# A nanobody meets the UPF0250 protein SO_1163

Let's begin with an arginine. It sits on a strand just short of the C-terminus of our target, the UPF0250 protein SO_1163 from Gammaproteobacteria, and it offers a binder both a charged tip and a long hydrocarbon stem.

Here is the target: MLNTKFDELMEFPCAFPFKVVGDAHETLTDRVVAVVQKHAPGDYSPTVKASSKGSYYSVTIRVTVTSKDHIETLYTELANIEGVRRVL

And here is the starting nanobody: QVQLQESGGGLVQAGGSLRLSCAASGTSFIILEEGWYRQAPGKERELVASINIVGGPDYADSVKGRFTISRDNAKNTVYLQMNSLKPEDTAVYYCAVYVLHRSRGFAEYEYWGQGTQVTVSS

Every structure and outcome here was computed, with a prediction rather than an experiment judging each edit. Residues are numbered sequentially along each chain, without an antibody numbering scheme.

At the start, that arginine, R86, formed a salt bridge with E33 in the nanobody's CDR1. CDR2 rested against the target's helical Y75 and A79, while CDR3 covered a hydrophobic patch around target L9, M10 and F16. Each step edited the current lead, meaning the best design so far.

## Around the rim of the site

Step 1 was D58L in CDR2, and it scored below the starting design. Aspartate and leucine both only grazed target R85, while binder F106 lost contact with target F16. The local contacts did little to explain the drop, and the aspartate stayed.

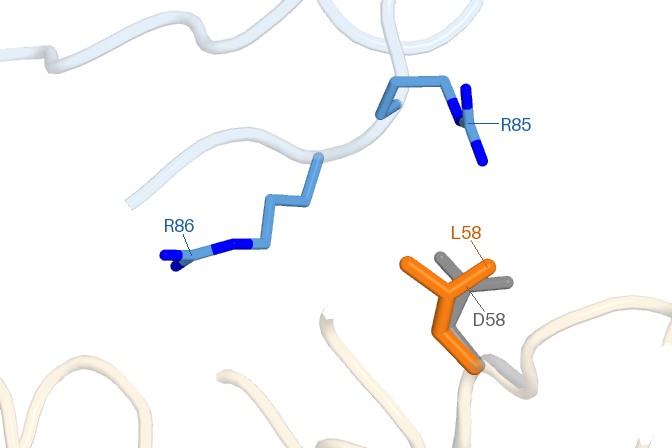
D58L near target R85 and R86, with the old binder laid onto the new pose, the old side chain gray, the new one orange and target residues blue. Dashes in these pictures mark polar contacts in a single prediction; the text counts only contacts that most of the models share.

With step 2, R102P in CDR3, predicted affinity increased. Arginine had leaned on target L9, and proline reached both L9 and M10. Among other shifts, binder N73 gained a hydrogen bond to the backbone of target L2. A compact, nonpolar ring may have suited this patch or helped shape the loop. This became the current lead.

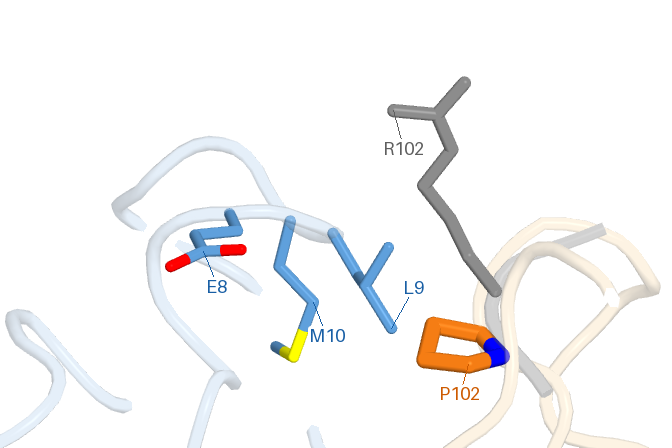
R102P beside target E8, L9 and M10.

Step 3 paired E33D in CDR1 with V54L in CDR2 and scored above the current lead. The shorter acid kept the salt bridge to target R86 and also touched L88. Leucine held on to target L2 and Y75 but gave up valine's contacts with T76 and A79. The whole pose shifted, bringing the binder's framework L47 against R86. The gain may have come from that reseating, though neither edit could be credited alone. Both were kept.

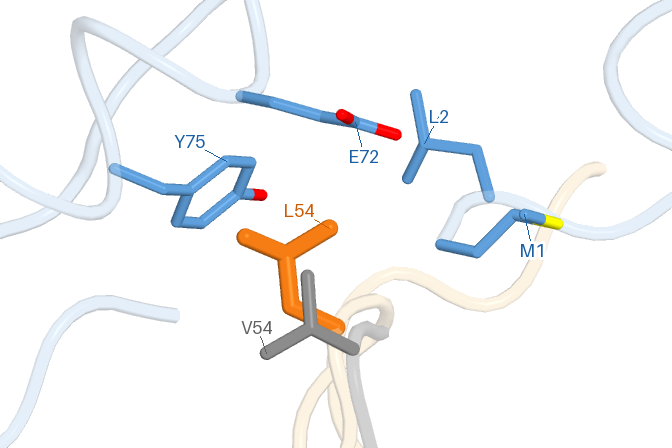
V54L among target M1, L2, E72 and Y75, with the old binder laid onto the new pose.

In step 4, G56M in CDR2 increased predicted affinity. Glycine had made no lasting contact, whereas methionine reached target A79, plausibly covering a small nonpolar spot on the helix. Binder S50 also gained a hydrogen bond to target R86. The methionine was carried forward.

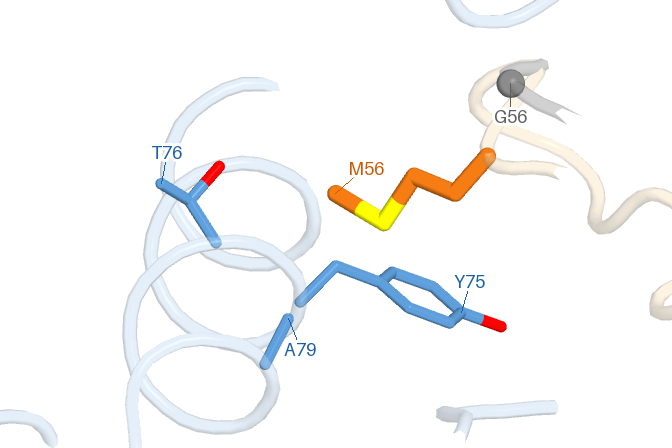
G56M with target Y75, T76 and A79.

## The strand bearing R85 and R86

Step 5 combined E34M in CDR1 with D58Y, and the pair scored above the current lead. Binder position 34 had no steady contact before or after. D58 by now lay against target R85 and R86 and formed a salt bridge with R85. Tyrosine stayed against both arginines without that bridge, and the backbone of binder Y59 lost its hydrogen bond to R85. Aromatic rings often lie well along arginines, which may have compensated, but E34M could also have contributed. Both edits stayed.

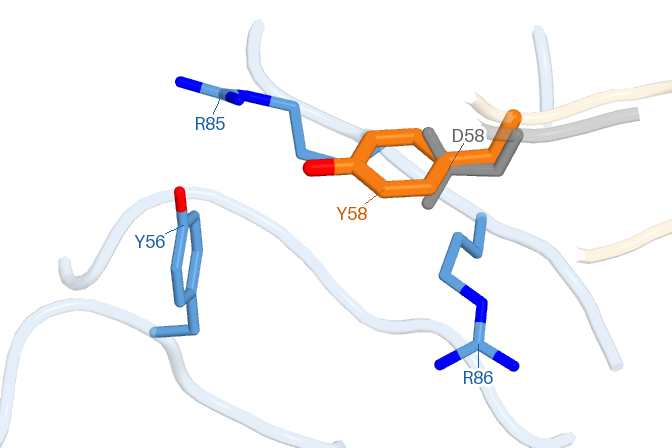
D58Y with target Y56, R85 and R86.

Step 6, D33T with S50D in CDR2, left predicted affinity about the same. Threonine still touched target L88 but could not form the salt bridge to R86, while the new aspartate turned serine's hydrogen bond with R86 into a salt bridge. The charge had apparently just moved between loops. The current lead stood.

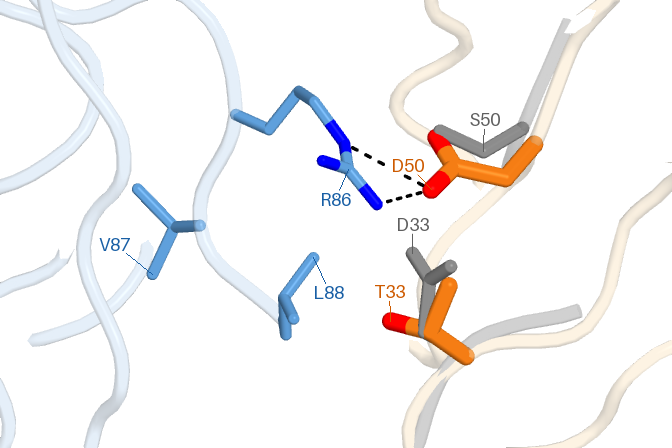
D33T and S50D around target R86, V87 and L88.

## CDR3 and CDR2, on either flank

Step 7 introduced A107E in CDR3 and scored level with the current lead. Neither side chain engaged the target steadily, so the added charge seemed to have no partner. It was set aside.

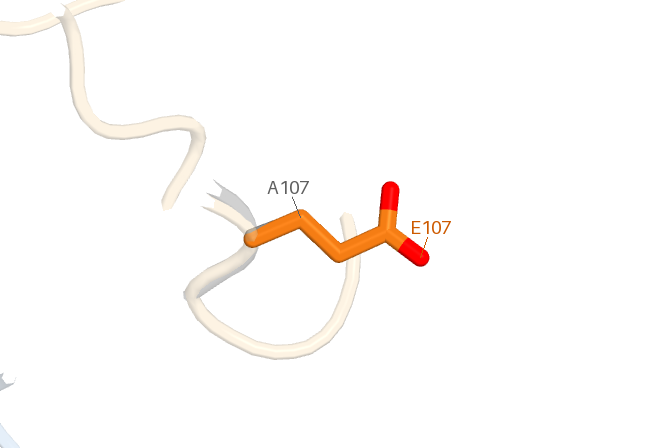
A107E, with no target residue close enough to be drawn.

For step 8, S28N in CDR1 and F106L in CDR3, predicted affinity was essentially unchanged. Serine's faint contact with target L9 disappeared. Leucine sat against target M10 and C14 as phenylalanine had, although the backbone hydrogen bond to target R62 was lost. This suggested that the patch did not require an aromatic ring. Neither edit was kept.

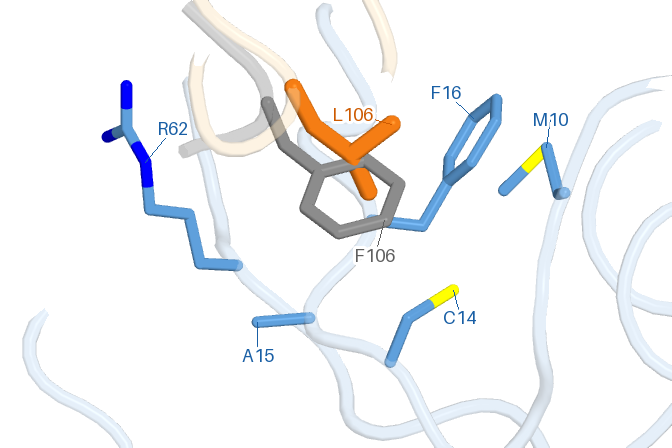
F106L near target M10, C14, A15, F16 and R62.

Step 9 brought Y58W and P102E, which together scored about even with the current lead. Tryptophan lay against target R85 and R86 just as tyrosine had. Glutamate only brushed target L9 and lost M10, and binder F106 left target C14. Either proline's contacts were dispensable by then or tryptophan offset their loss. Tyrosine and proline remained.

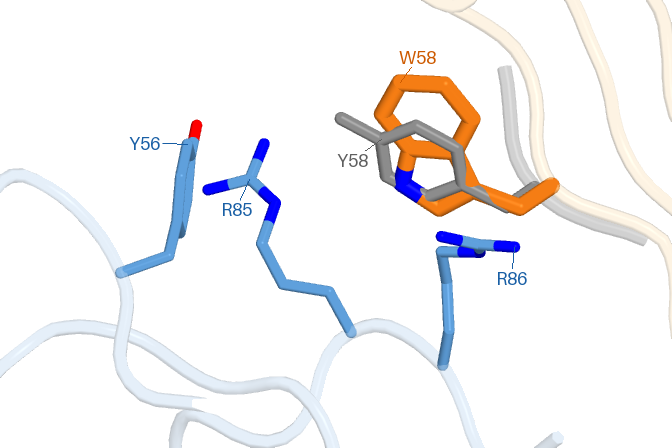
Y58W beside target Y56, R85 and R86.

L54Y, in step 10, made no appreciable difference to predicted affinity. Tyrosine kept leucine's contacts with target L2, E72 and Y75 and added a hydrogen bond to the E72 backbone. Why no gain? Perhaps that bond merely replaced one with water. Leucine stayed.

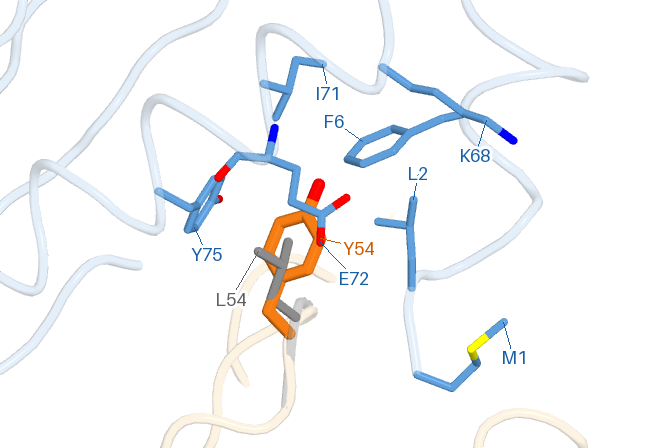
L54Y among target residues including L2, E72 and Y75.

Step 11 made I53Q and L54M in CDR2 along with F106L, and scored on a par with the current lead. Isoleucine had touched target L2, F6 and Y75; glutamine met K5 and F6 and hydrogen-bonded to the K5 backbone. Methionine kept target E72 and Y75 but lost L2, and leucine preserved phenylalanine's contacts. Polar gains may have balanced nonpolar losses. None of these edits went forward.

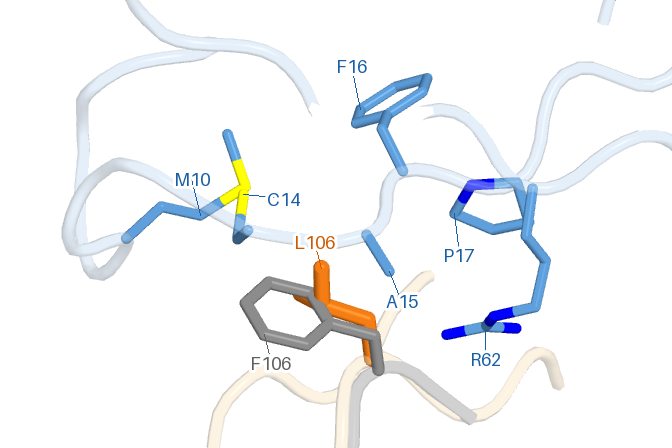
F106L with target M10, C14, A15, F16, P17 and R62.

In step 12, I31V in CDR1 came with F106N and A107E, and predicted affinity increased. Binder positions 31 and 107 made no steady contact in either form. Asparagine gave up phenylalanine's contacts with target M10, C14 and R62 and instead hydrogen-bonded to the backbone of A15, in a strand. Elsewhere, binder L32, I53 and L54 gained target F6, T4 and M1 respectively, while I53 left L2.

Those distant shifts had also appeared in step 8 without benefit, and A107E alone had been neutral. That made the new hydrogen bond an attractive explanation, but no variant isolated it. All three edits entered the current lead.

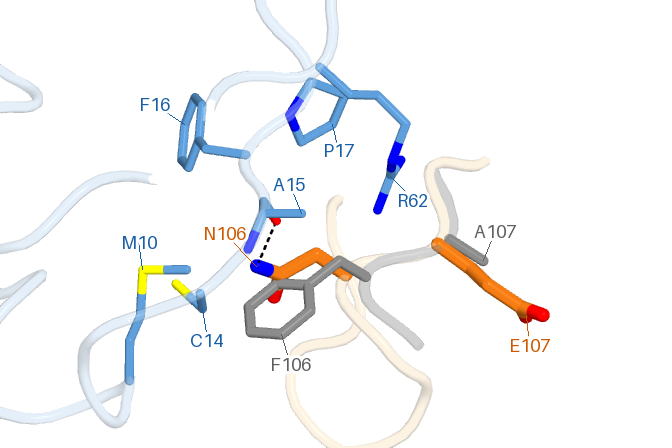
F106N and A107E with target M10, C14, A15, F16, P17 and R62.

Step 13, G105L and N106S in CDR3, scored much like the current lead. Binder position 105 bonded to target R62 through its backbone, which leucine could do as well as glycine. Serine lost the bond to target A15, but its backbone gained one to R62, possibly an even trade. The edits were dropped.

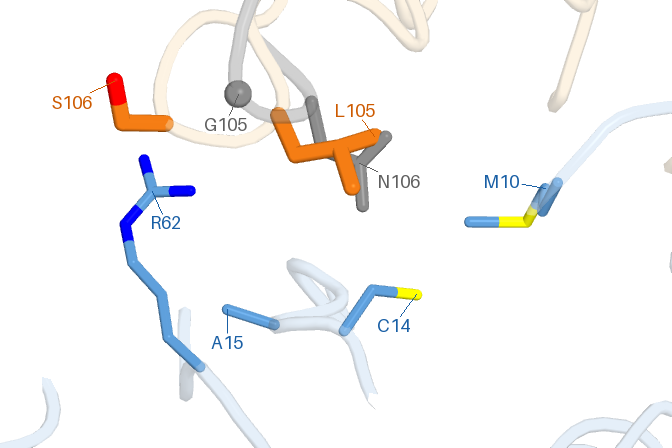
G105L and N106S near target M10, C14, A15 and R62, with the old binder laid onto the new pose.

## The target's C-terminus

Step 14 joined S50L with Y98F in CDR3, and predicted affinity decreased sharply. Leucine touched target R86 but could not replace serine's hydrogen bond, and binder L47 lost R86 too. Phenylalanine kept target K19 while losing tyrosine's contact with L88. Each edit removed a hydroxyl, and either could have been responsible. Since aspartate had been tolerated at position 50, one reading was that R86 needed a polar partner there. The current lead was retained.

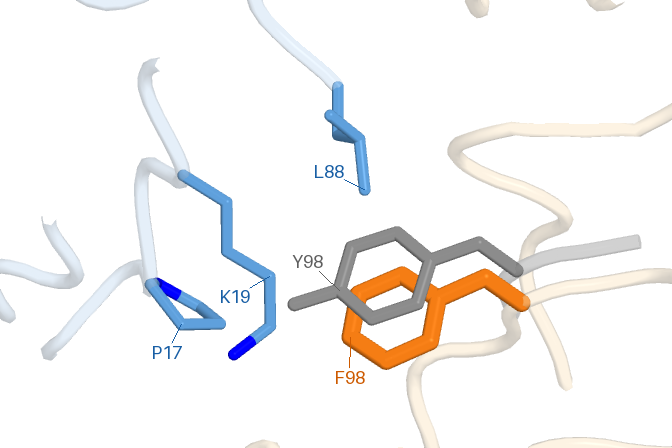
Y98F with target P17, K19 and L88.

Step 15 was N52Y in CDR2, which scored far below the current lead. Asparagine had hydrogen-bonded to the backbone of target V87. Tyrosine lost that bond and pressed against Y75, V87 and L88. Its neighbours suffered as well: binder I53 left target Y75, and binder L54 lost both target M1 and its backbone pairing with L2. The large ring probably disrupted a close fit that the small amide had allowed. Asparagine stayed.

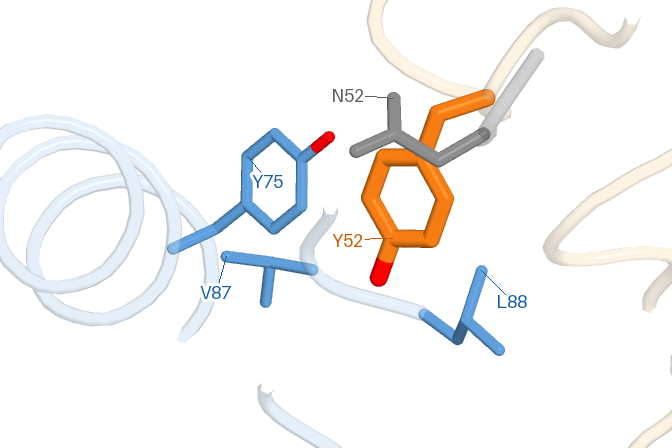
N52Y beside target Y75, V87 and L88.

## The base of CDR3

With V99I, L100V and E110D in step 16, predicted affinity held about steady. Binder positions 99 and 110 had no lasting target contact either way. The shorter valine at 100 kept target P17 but no longer reached F16, a loss the combination seemed to tolerate. These edits were not adopted.

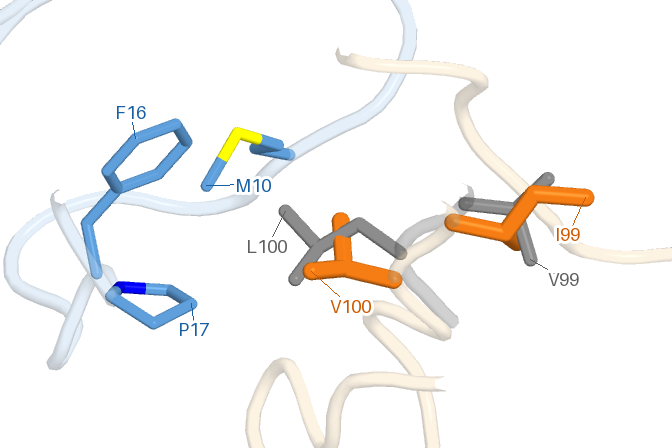
L100V and V99I near target M10, F16 and P17.

Step 17, Y109A, scored neither clearly above nor below the current lead. Neither tyrosine nor alanine contacted the target steadily, which probably explained why removing a whole ring mattered so little. Tyrosine was retained.

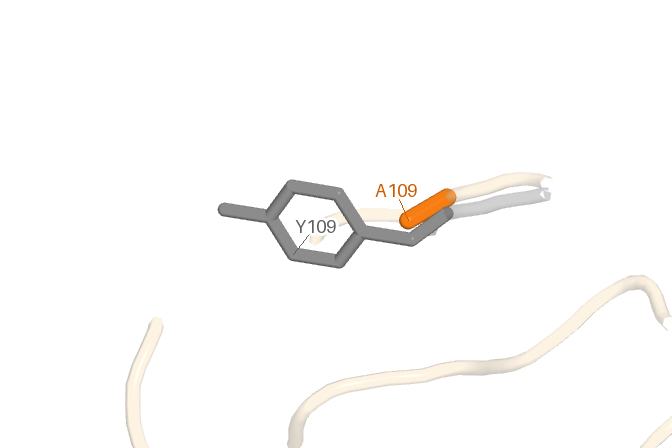
Y109A, with no target residue near enough to be drawn.

## The whole interface

The best design overall came from step 12. It carried I31V, E33D, E34M, V54L, G56M, D58Y, R102P, F106N and A107E, scored far above the start, and had a confidently predicted interface.

Here is its sequence: QVQLQESGGGLVQAGGSLRLSCAASGTSFIVLDMGWYRQAPGKERELVASINILGMPYYADSVKGRFTISRDNAKNTVYLQMNSLKPEDTAVYYCAVYVLHPSRGNEEYEYWGQGTQVTVSS

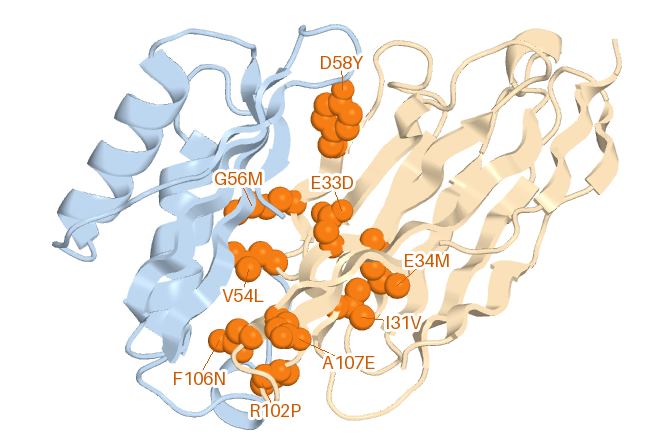
The final complex, with the target pale blue, the binder pale orange and side chains that differ from the start as orange spheres.

So what did this target want? Around its R85 and R86, the predictions favored mixed chemistry: an acid at binder position 33, or alternatively 50, a small polar residue at 50, and an aromatic ring at 58. They favored asparagine at 52 to meet the target's V87 backbone, with Y98 left in place against target K19 and L88.

Along the target's N-terminus and the helix bearing Y75, binder positions 53, 54 and 56 supplied mostly nonpolar contact. Methionine at 56 helped on its own, while 53 and 54 accepted alternatives. Binder I30, L32 and L100 covered the hydrophobic patch, and CDR3 added polar links, from N106 to the target's A15 backbone and from G105 and E108 to target R62.

The changes to avoid, by these predictions, were a bulky ring at binder position 52, the joint loss of hydroxyls at 50 and 98 and, at least in the starting pose, leucine at 58. Much of CDR3 was forgiving, while predicted affinity fell most when edits disturbed the polar fit around the target's C-terminal strand.